# Side-chain edits in a minibinder against a cupin domain

The starting design is a helical minibinder of 92 residues that sits against strands and loops of an (S)-ureidoglycine aminohydrolase cupin domain-containing protein from Microbacteriaceae.

Target sequence: MAIVCRTGNVTRADQTETPLELPLADPLGADIATTYLEVFSGKASSLDVGIWETDPGRSRWEFTDSGEVIYVISGRMTVTEDGKDAQQIEPGDLVIFPVGWKGFWEVTEPLKKVYVIFE

Starting design: SERRLSLDELLEEIRVAGGLLANHAKDPEDADDLRDAIADVVGARSPEEFKEYARDFNRAFRRAAMGGVGMPKDLRRRLADLRKNVIDLLNQ

Predicted starting complex, target first:
């Protein structure tokens, strides 16, 4: 049976509130509020899929044992892998953070994404 | 002053700090999964078994932490250090 999520109908009130914090990511200034809705989690497939939203802010991210695919529904950010040039991320972008990606996210407009965390 | 933990020290930290995370996880199924992963990795009997269970532990750890942990900053740093030490050991 297909699992269907109508992402345009998901608001932050429908999501679990969670501050962006260690151990998952390290906010580099003021606190950053985020929310998420888990749509699918498959232990056998090592796959987590959902919706995530964040307030603006700068943070450190390290994808050491897993990677992440995102589709940006709205918002804007710059991502900068260690030792590399910054990349601008805009609504409609499909972005892949492969296993081993380490760098910074600078969210400049409140951002909403589909995420797929994979191993 | 940060030194590498011995295997025994790392396993004790998995038990203690991992257990603190499980007690603070917002999703009770994620908490239970993490407790099971802790028991498995602490009880590993071979290098191959340890590596498999340590990967399972890291996944369960990430899931348990997704909803926020509600801990003081120094305990959150301790959890981040634990995860990093396990990953570093797996990459040796």
């Amino acid at each position: 049976m297909a699992i269907v999520c109508r992402t345009g109908n998901v608001t932050r009130a429908d999501q679990t509130e969670t501050p962006l914090e260690l151990p998952l990511a390290d906010p580099l200034g003021a606190d950053i509020a985020t929310t998420y809705l888990e749509v699918f989690s498959g232990k056998a497939s090592s796959l987590d899929v959902g919706i995530w939203e964040t307030d603006p802010g700068r943070s450190r991210w390290e994808f050491t044992d897993s990677g992440e695919v995102i589709y940006v529904i709205s918002g804007r950010m710059t991502v900068t892998e260690d030792g590399k040039d910054a990349q601008q991320i805009e609504p409609g972008d499909l972005v892949i953070f492969p296993v081993g990606w380490k760098g910074f996210w600078e969210v400049t407009e409140p951002l909403k994404k589909v995420y797929v965390i994979f191993e | 002053s940060e030194r590498r933990l011995s295997l025994d020290e790392l396993l004790e930290e998995i038990r203690v700090a991992g257990g603190l995370l499980a007690n603070h996880a917002k999703d009770p199924e994620d908490a239970d999964d993490l407790r099971d992963a802790i028991a498995d990795v602490v009880g590993a009997r071979s290098p191959e078994e340890f590596k498999e269970y340590a990967r399972d532990f890291n996944r369960a750890f990430r899931r348990a932490a997704m909803g926020g942990v509600g801990m003081p900053k120094d305990l959150r740093r301790r959890l981040a250090d634990l995860r990093k030490n396990v990953i570093d050991l797996l990459n040796q």

Binder helix 3 points Arg59, Arg62 and Arg63 toward the target's acidic Glu38, Asp48 and Glu119. Helices 3 and 4 gather around the target's Leu22 and Pro23, while the loop between them makes backbone hydrogen bonds to the target's Thr18 and Glu21. On helix 2, binder Asp33 pairs with target Lys43.

Structures and outcomes alike are computed rather than measured, with each change in binding reflecting how a structure prediction model rates that variant's interface. Every candidate is built from, and compared with, the best design so far, called the parent sequence.

## D30K

What happens when binder Asp30, on helix 2, becomes lysine?

Prediction: D30K outperforms the parent sequence in silico. The aspartate has no stable partner, whereas the lysine forms a salt bridge with target Glu38. Either the new pair or the removal of a negative charge near an acidic surface could account for the gain. D30K is carried forward.

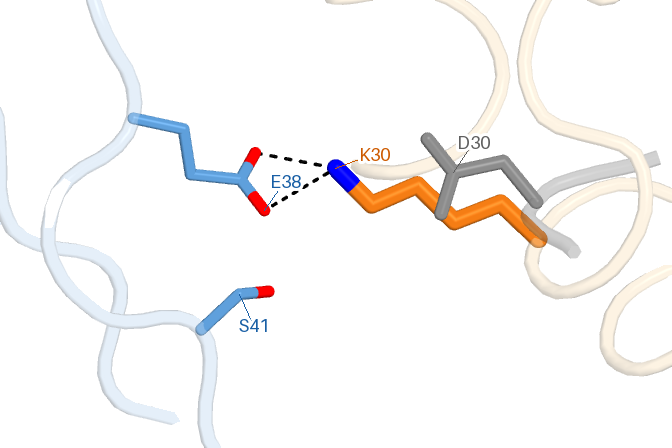
D30K beside target Glu38 and Ser41, with the old side chain in gray, the new one in orange and target residues in blue. The close-ups each come from a single predicted structure, whose polar contacts are dashed; the discussion ignores those that don't recur across predictions.

## R76N/R77F

How does helix 4 fare with asparagine and phenylalanine replacing binder Arg76 and Arg77?

Prediction: R76N/R77F is computed to be roughly neutral. Salt bridges to target Glu21 and Asp26 disappear, but both positions still lie against target Leu22, and Asn76 hydrogen-bonds to its backbone. Gains and losses may cancel, though the two edits cannot be judged separately. Neither is kept.

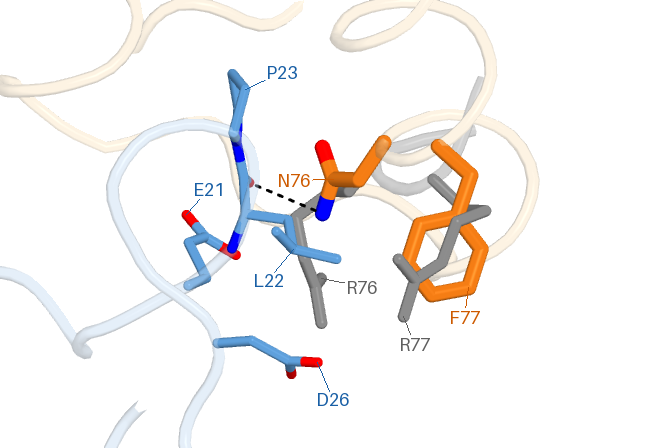
R76N/R77F with target Glu21, Leu22, Pro23 and Asp26.

## R63Y

Can tyrosine stand in for binder Arg63 on helix 3?

Prediction: R63Y underperforms in silico. The ring still rests against target Lys43 and Asp48, but the arginine's salt bridge to Asp48 and hydrogen bond to target Ser41 are gone. Packing alone seems insufficient at this polar site, and Arg63 stays.

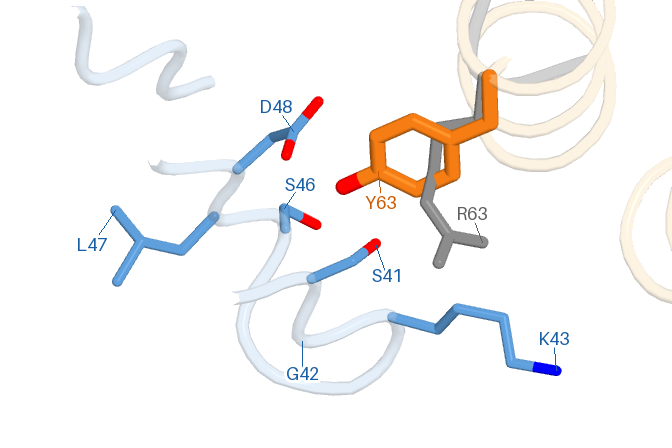
R63Y among target Ser41, Lys43, Asp48 and their neighbors.

## N58Y/R62G

What if binder Asn58 becomes tyrosine and Arg62 becomes glycine, both on helix 3?

Prediction: N58Y/R62G is computed to be unfavorable, and the binder docks differently. Position 58 trades its hydrogen bond with target Asp65 for one with Glu21. Glycine gives up the arginine's contacts with target Asp48, Glu119 and Ile117, and only grazes Leu22 and Pro23. The lost salt bridges are a plausible cause, but either edit could contribute, and both are dropped.

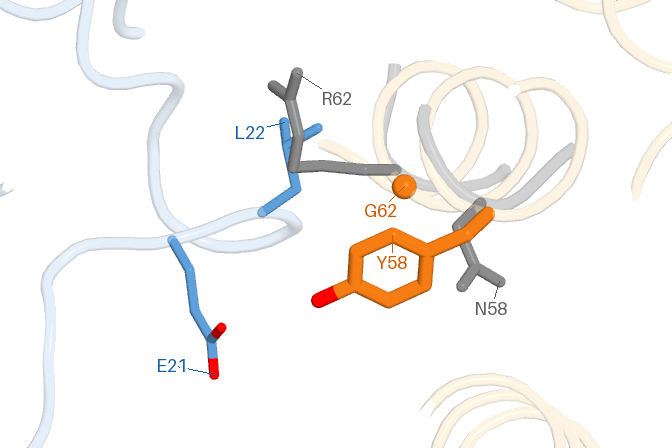
N58Y/R62G near target Glu21 and Leu22, with the old binder laid onto the new pose.

## R76W

How does tryptophan compare with binder Arg76 on helix 4?

Prediction: R76W underperforms the parent sequence in silico. Tryptophan keeps contact with target Leu22 but loses both the packing and the salt bridge with target Glu21, and the binder shifts. A bulky ring that supplies no replacement polar contact probably fits this loop poorly. The edit is set aside.

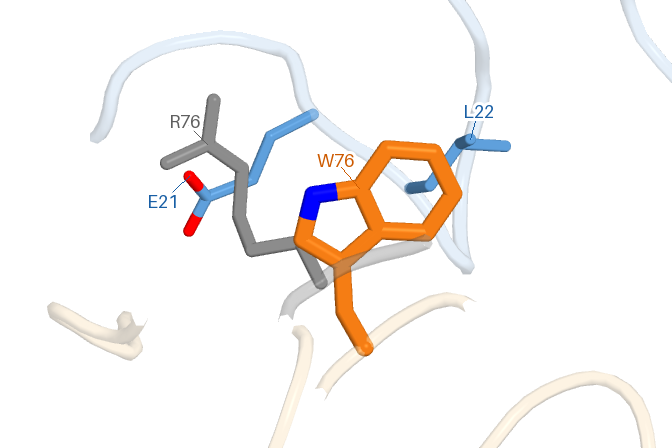
R76W next to target Glu21 and Leu22.

## N58R

What does a positive charge do in place of binder Asn58?

Prediction: N58R performs about like the parent sequence in silico. The hydrogen bond to target Asp65 becomes a salt bridge with added packing. Elsewhere, binder Gly68 loses its bond to target Thr18, and binder Asp27 comes near the similarly charged target Glu38, which may offset any benefit. Asn58 remains.

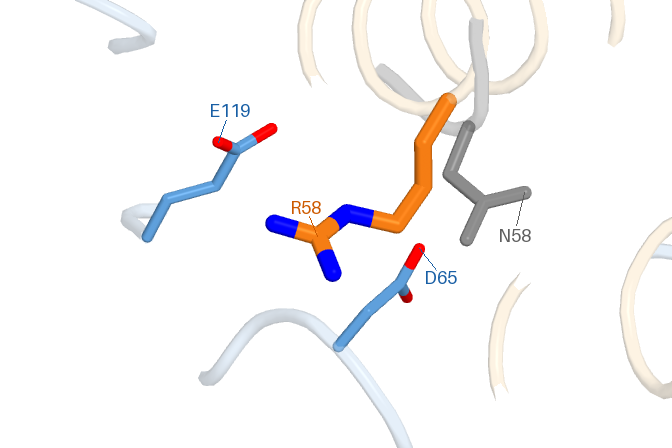
N58R with target Asp65 and Glu119.

## R62Y

Does tyrosine suit the position of binder Arg62?

Prediction: R62Y is computed to be unfavorable. The ring lies against target Leu24 and Ile117 but cannot reproduce the salt bridges to target Asp48 and Glu119. Binder Arg59 picks up Asp48, apparently without making up the difference, so Arg62 is retained.

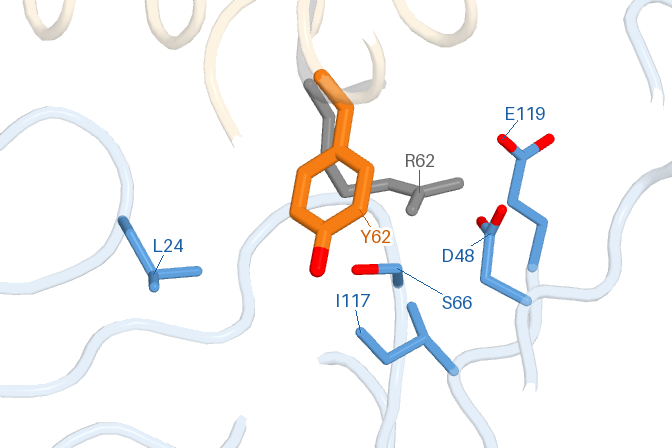
R62Y amid target Leu24, Asp48, Ile117 and Glu119.

## N58H

What changes when binder Asn58 becomes histidine?

Prediction: N58H is computed to make little difference. Histidine preserves the hydrogen bond to target Asp65 and adds some packing against it. Together with N58R, this suggests that several polar side chains serve about equally here. The parent sequence is unchanged.

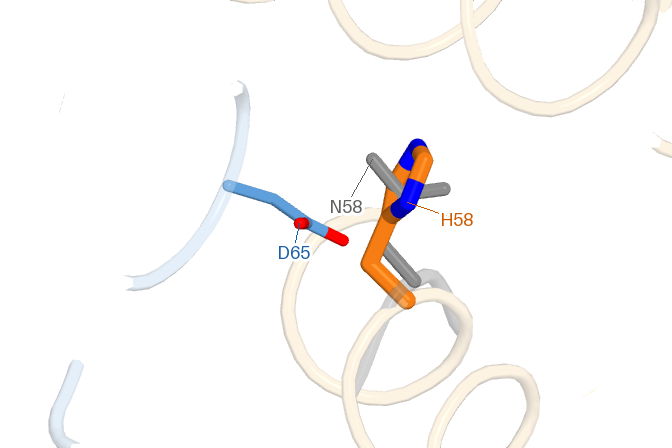
N58H beside target Asp65.

## K30T

How does the binder respond when Lys30, on helix 2, is shortened to threonine?

Prediction: K30T runs about level with the parent sequence in silico. Threonine makes no lasting target contact, and binder Arg63 takes over the pairing with target Glu38. The earlier gain may therefore owe more to removing aspartate than to the lysine's own salt bridge. Lys30 stays.

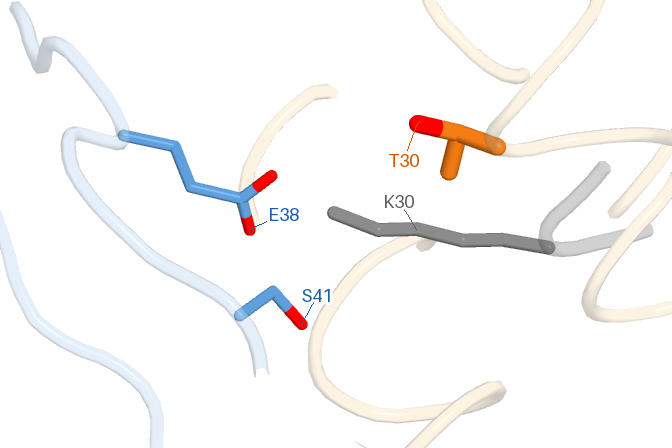
K30T with target Glu38 and Ser41.

## A65E

What follows from replacing binder Ala65, on helix 3, with glutamate?

Prediction: A65E is computed to be strongly unfavorable. Alanine fits its methyl group against target Pro23, whereas the glutamate candidate cannot be placed reliably, leaving its contacts unknown. A longer, charged side chain is probably hard to accommodate on this nonpolar patch. Ala65 is kept.

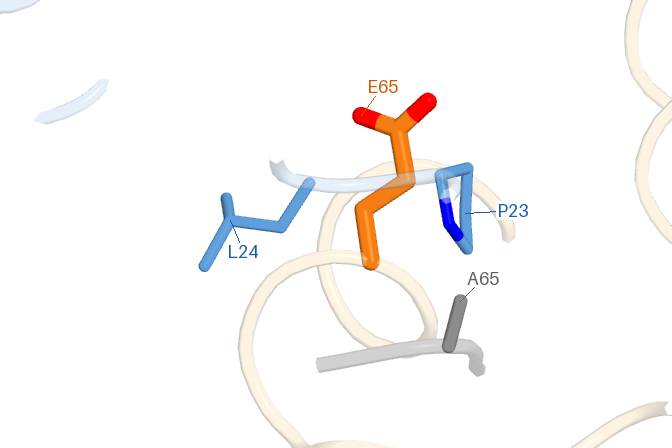
A65E near target Pro23 and Leu24.

## R62H

Can histidine do the work of binder Arg62?

Prediction: R62H underperforms in silico. Contact with target Ile117 survives, but this position's salt bridges to target Asp48 and Glu119 do not. Histidine is shorter and mostly uncharged at neutral pH, so it likely lacks both the reach and the charge. The edit is not adopted.

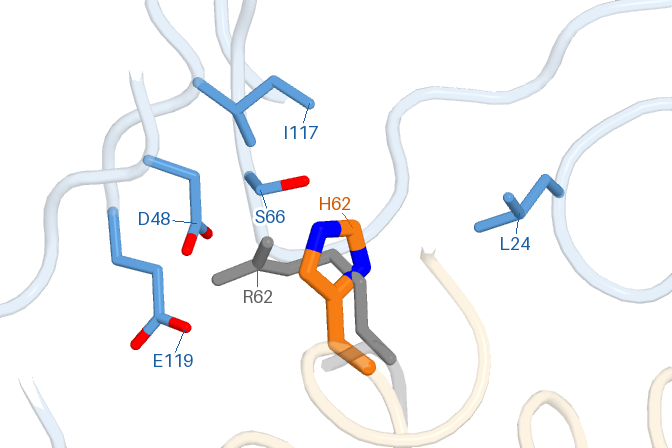
R62H with target Asp48, Ile117 and Glu119.

## R62N

What about asparagine at binder position 62?

Prediction: R62N is computed to be unfavorable. Asparagine hydrogen-bonds to target Asp65 instead of engaging target Asp48, Glu119 and Ile117. Every replacement tried here loses the same salt bridges, which points to a need for a long, positive side chain. Arg62 remains.

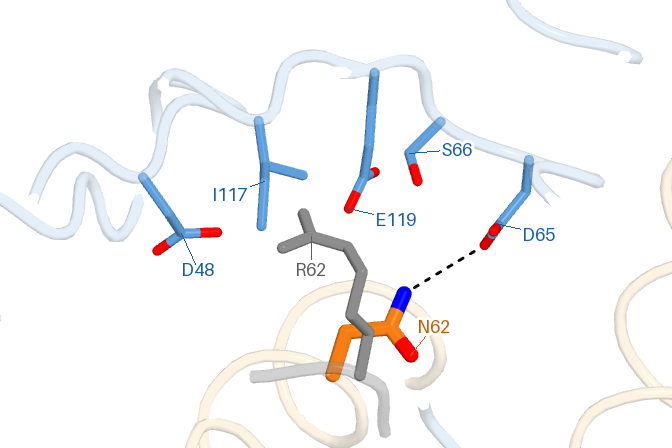
R62N among target Asp48, Asp65, Ile117 and Glu119.

## D36E

Does it matter if binder Asp36, on helix 2, is lengthened to glutamate?

Prediction: D36E outperforms the parent sequence in silico. Aspartate has no consistent contact with the target, while glutamate forms a salt bridge with target Lys43. Since the charge is unchanged, the extra methylene group probably supplies the necessary reach. D36E joins D30K in the parent sequence.

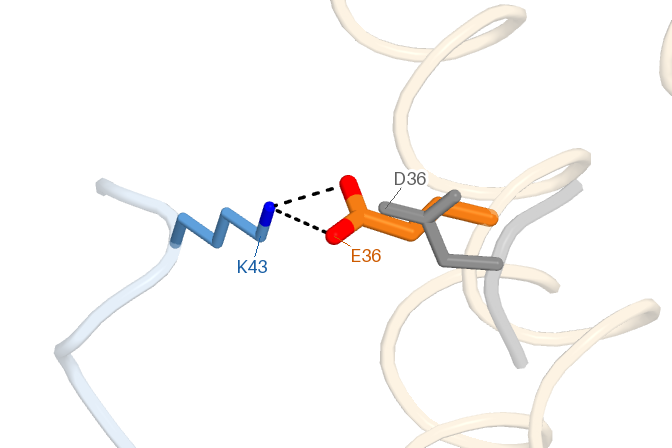
D36E beside target Lys43.

## R63Y with Glu36 present

How does tyrosine at binder position 63 fare now that the binder carries Glu36?

Prediction: R63Y underperforms by a wide margin in silico. Tyrosine still touches target Asp48 but forfeits the salt bridge to it, along with hydrogen bonds to the backbone of target Gly42 and Ser45. Binder Glu36 also parts from target Lys43, and binder Arg62 and Met66 lose some packing. This wider disturbance may explain the larger penalty. Arg63 is kept.

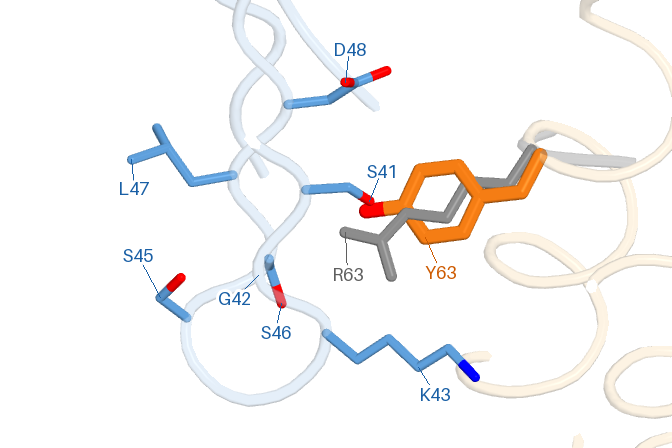
R63Y with target Gly42, Lys43, Ser45 and Asp48.

## R76Q

What is the effect of glutamine in place of binder Arg76?

Prediction: R76Q is computed to be favorable. Glutamine gives up the salt bridge to target Glu21, yet stays against both Glu21 and Leu22 and adds a hydrogen bond to the Leu22 backbone. Asparagine, tried alongside R77F, makes that bond without the Glu21 packing, and tryptophan makes neither, so the combination may be what counts. R76Q is carried forward.

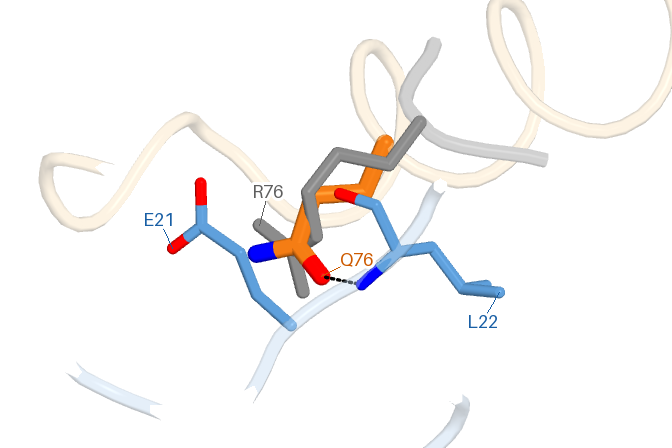
R76Q against target Glu21 and Leu22.

## M71S

What if binder Met71, in the loop between helices 3 and 4, becomes serine?

Prediction: M71S is computed to be highly unfavorable. Methionine's backbone hydrogen-bonds to target Glu21, whereas serine only brushes that residue. The contacts alone do not explain so large a drop, though a big nonpolar side chain may help support the binder's loop. Met71 stays.

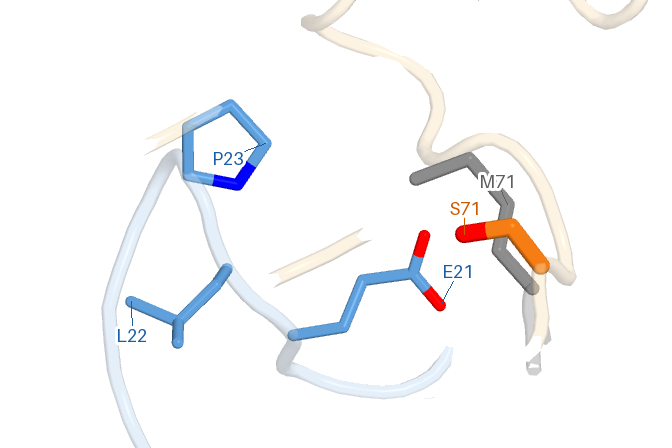
M71S near target Glu21, Leu22 and Pro23.

## E2Y/I87A

How does the binder do with tyrosine for Glu2, near its N terminus, and alanine for Ile87, on helix 4?

Prediction: E2Y/I87A outperforms the parent sequence in silico. Position 2 has no persistent target contact before or after. Alanine keeps the isoleucine's contact with target Thr64 but leaves target Asp65, against which binder Arg83 now settles. The smaller side chain may make room, but neither edit is tried alone, so the credit cannot be assigned. Both are carried forward.

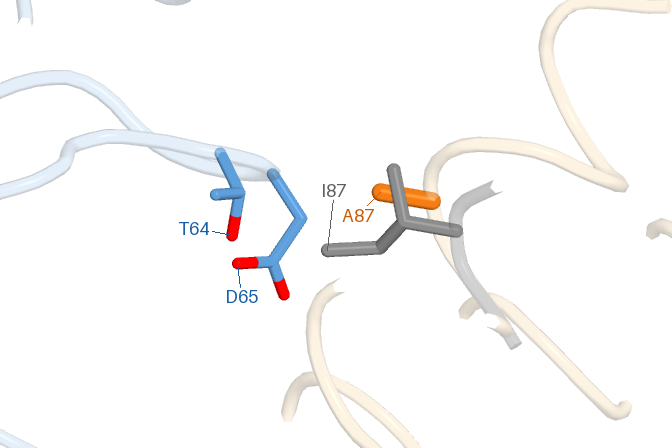
I87A with target Thr64 and Asp65.

## G68A/M71I

What happens in the binder's loop when Gly68 becomes alanine and Met71 becomes isoleucine?

Prediction: G68A/M71I is computed to be about neutral. The loop loses backbone hydrogen bonds to target Thr18 and Glu21, while binder Gln76 gains a bond to Glu21 and binder Ala65 meets target Leu24. Set beside M71S, this hints that nonpolar bulk at position 71 matters more than its backbone bond, although the paired edit leaves that uncertain. Neither edit is kept.

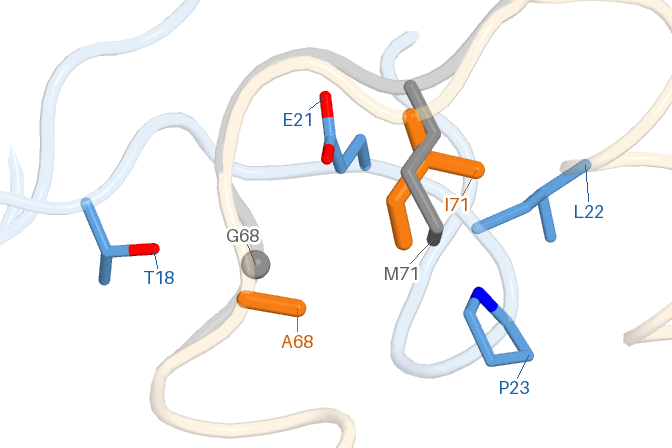
G68A/M71I alongside target Thr18, Glu21, Leu22 and Pro23.

## R59I

Can isoleucine replace binder Arg59 on helix 3?

Prediction: R59I roughly matches the parent sequence in silico. A salt bridge to target Glu119 and a hydrogen bond to the backbone of target Ser45 give way to packing against target Ser46 and Glu119. Binder Arg62 and Arg63 find new bonds to the target backbone, which may compensate. The parent sequence stands.

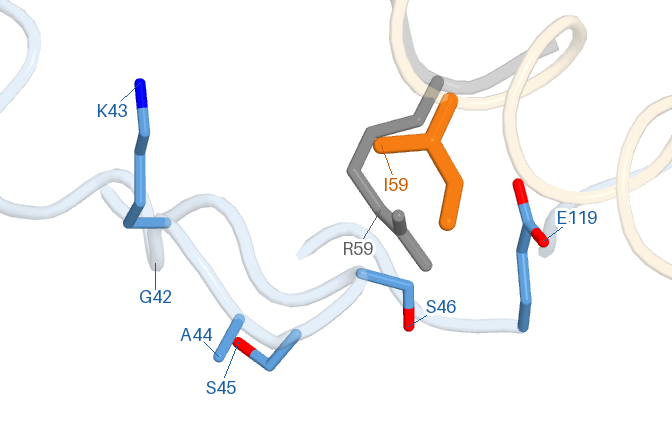
R59I among target Ala44, Ser45, Ser46 and Glu119.

## What the target asks of a binder

The best design overall is E2Y/D30K/D36E/R76Q/I87A. It far outperforms the starting design in silico, and its interface is predicted with confidence.

Final design: SYRRLSLDELLEEIRVAGGLLANHAKDPEKADDLREAIADVVGARSPEEFKEYARDFNRAFRRAAMGGVGMPKDLQRRLADLRKNVADLLNQ

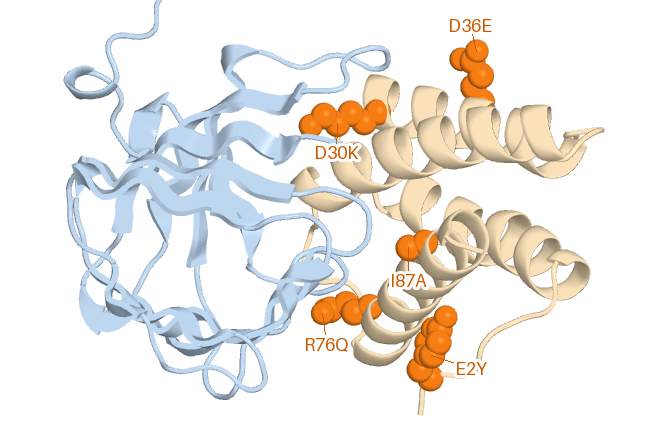
The whole final complex, with the target in pale blue, the binder in pale orange and side chains that differ from the start as orange spheres.

The predictions favor arginine at binder positions 62 and 63, the first to bridge target Asp48 and Glu119, the second to make polar contacts around the target's Ser41 loop. Binder positions 58 and 59 are more forgiving: the former accepts asparagine, histidine or arginine, and the latter arginine or isoleucine. On helix 2, lysine or threonine is preferred to aspartate at position 30, and glutamate at position 36 reaches target Lys43.

Around target Glu21, Leu22 and Pro23, the predictions favor a binder with a small Ala65, a sizable nonpolar residue at 71, and glutamine at 76 to combine packing with a hydrogen bond to the target backbone. Binder Phe61, Leu79 and Ala80 also cover this patch but are never varied, and Tyr2 and Ala87 are supported only as a pair.

The changes with the largest predicted costs are glutamate at binder position 65, serine at 71 and tyrosine at 63. The predictions also argue against tryptophan at 76 and against giving up Arg62.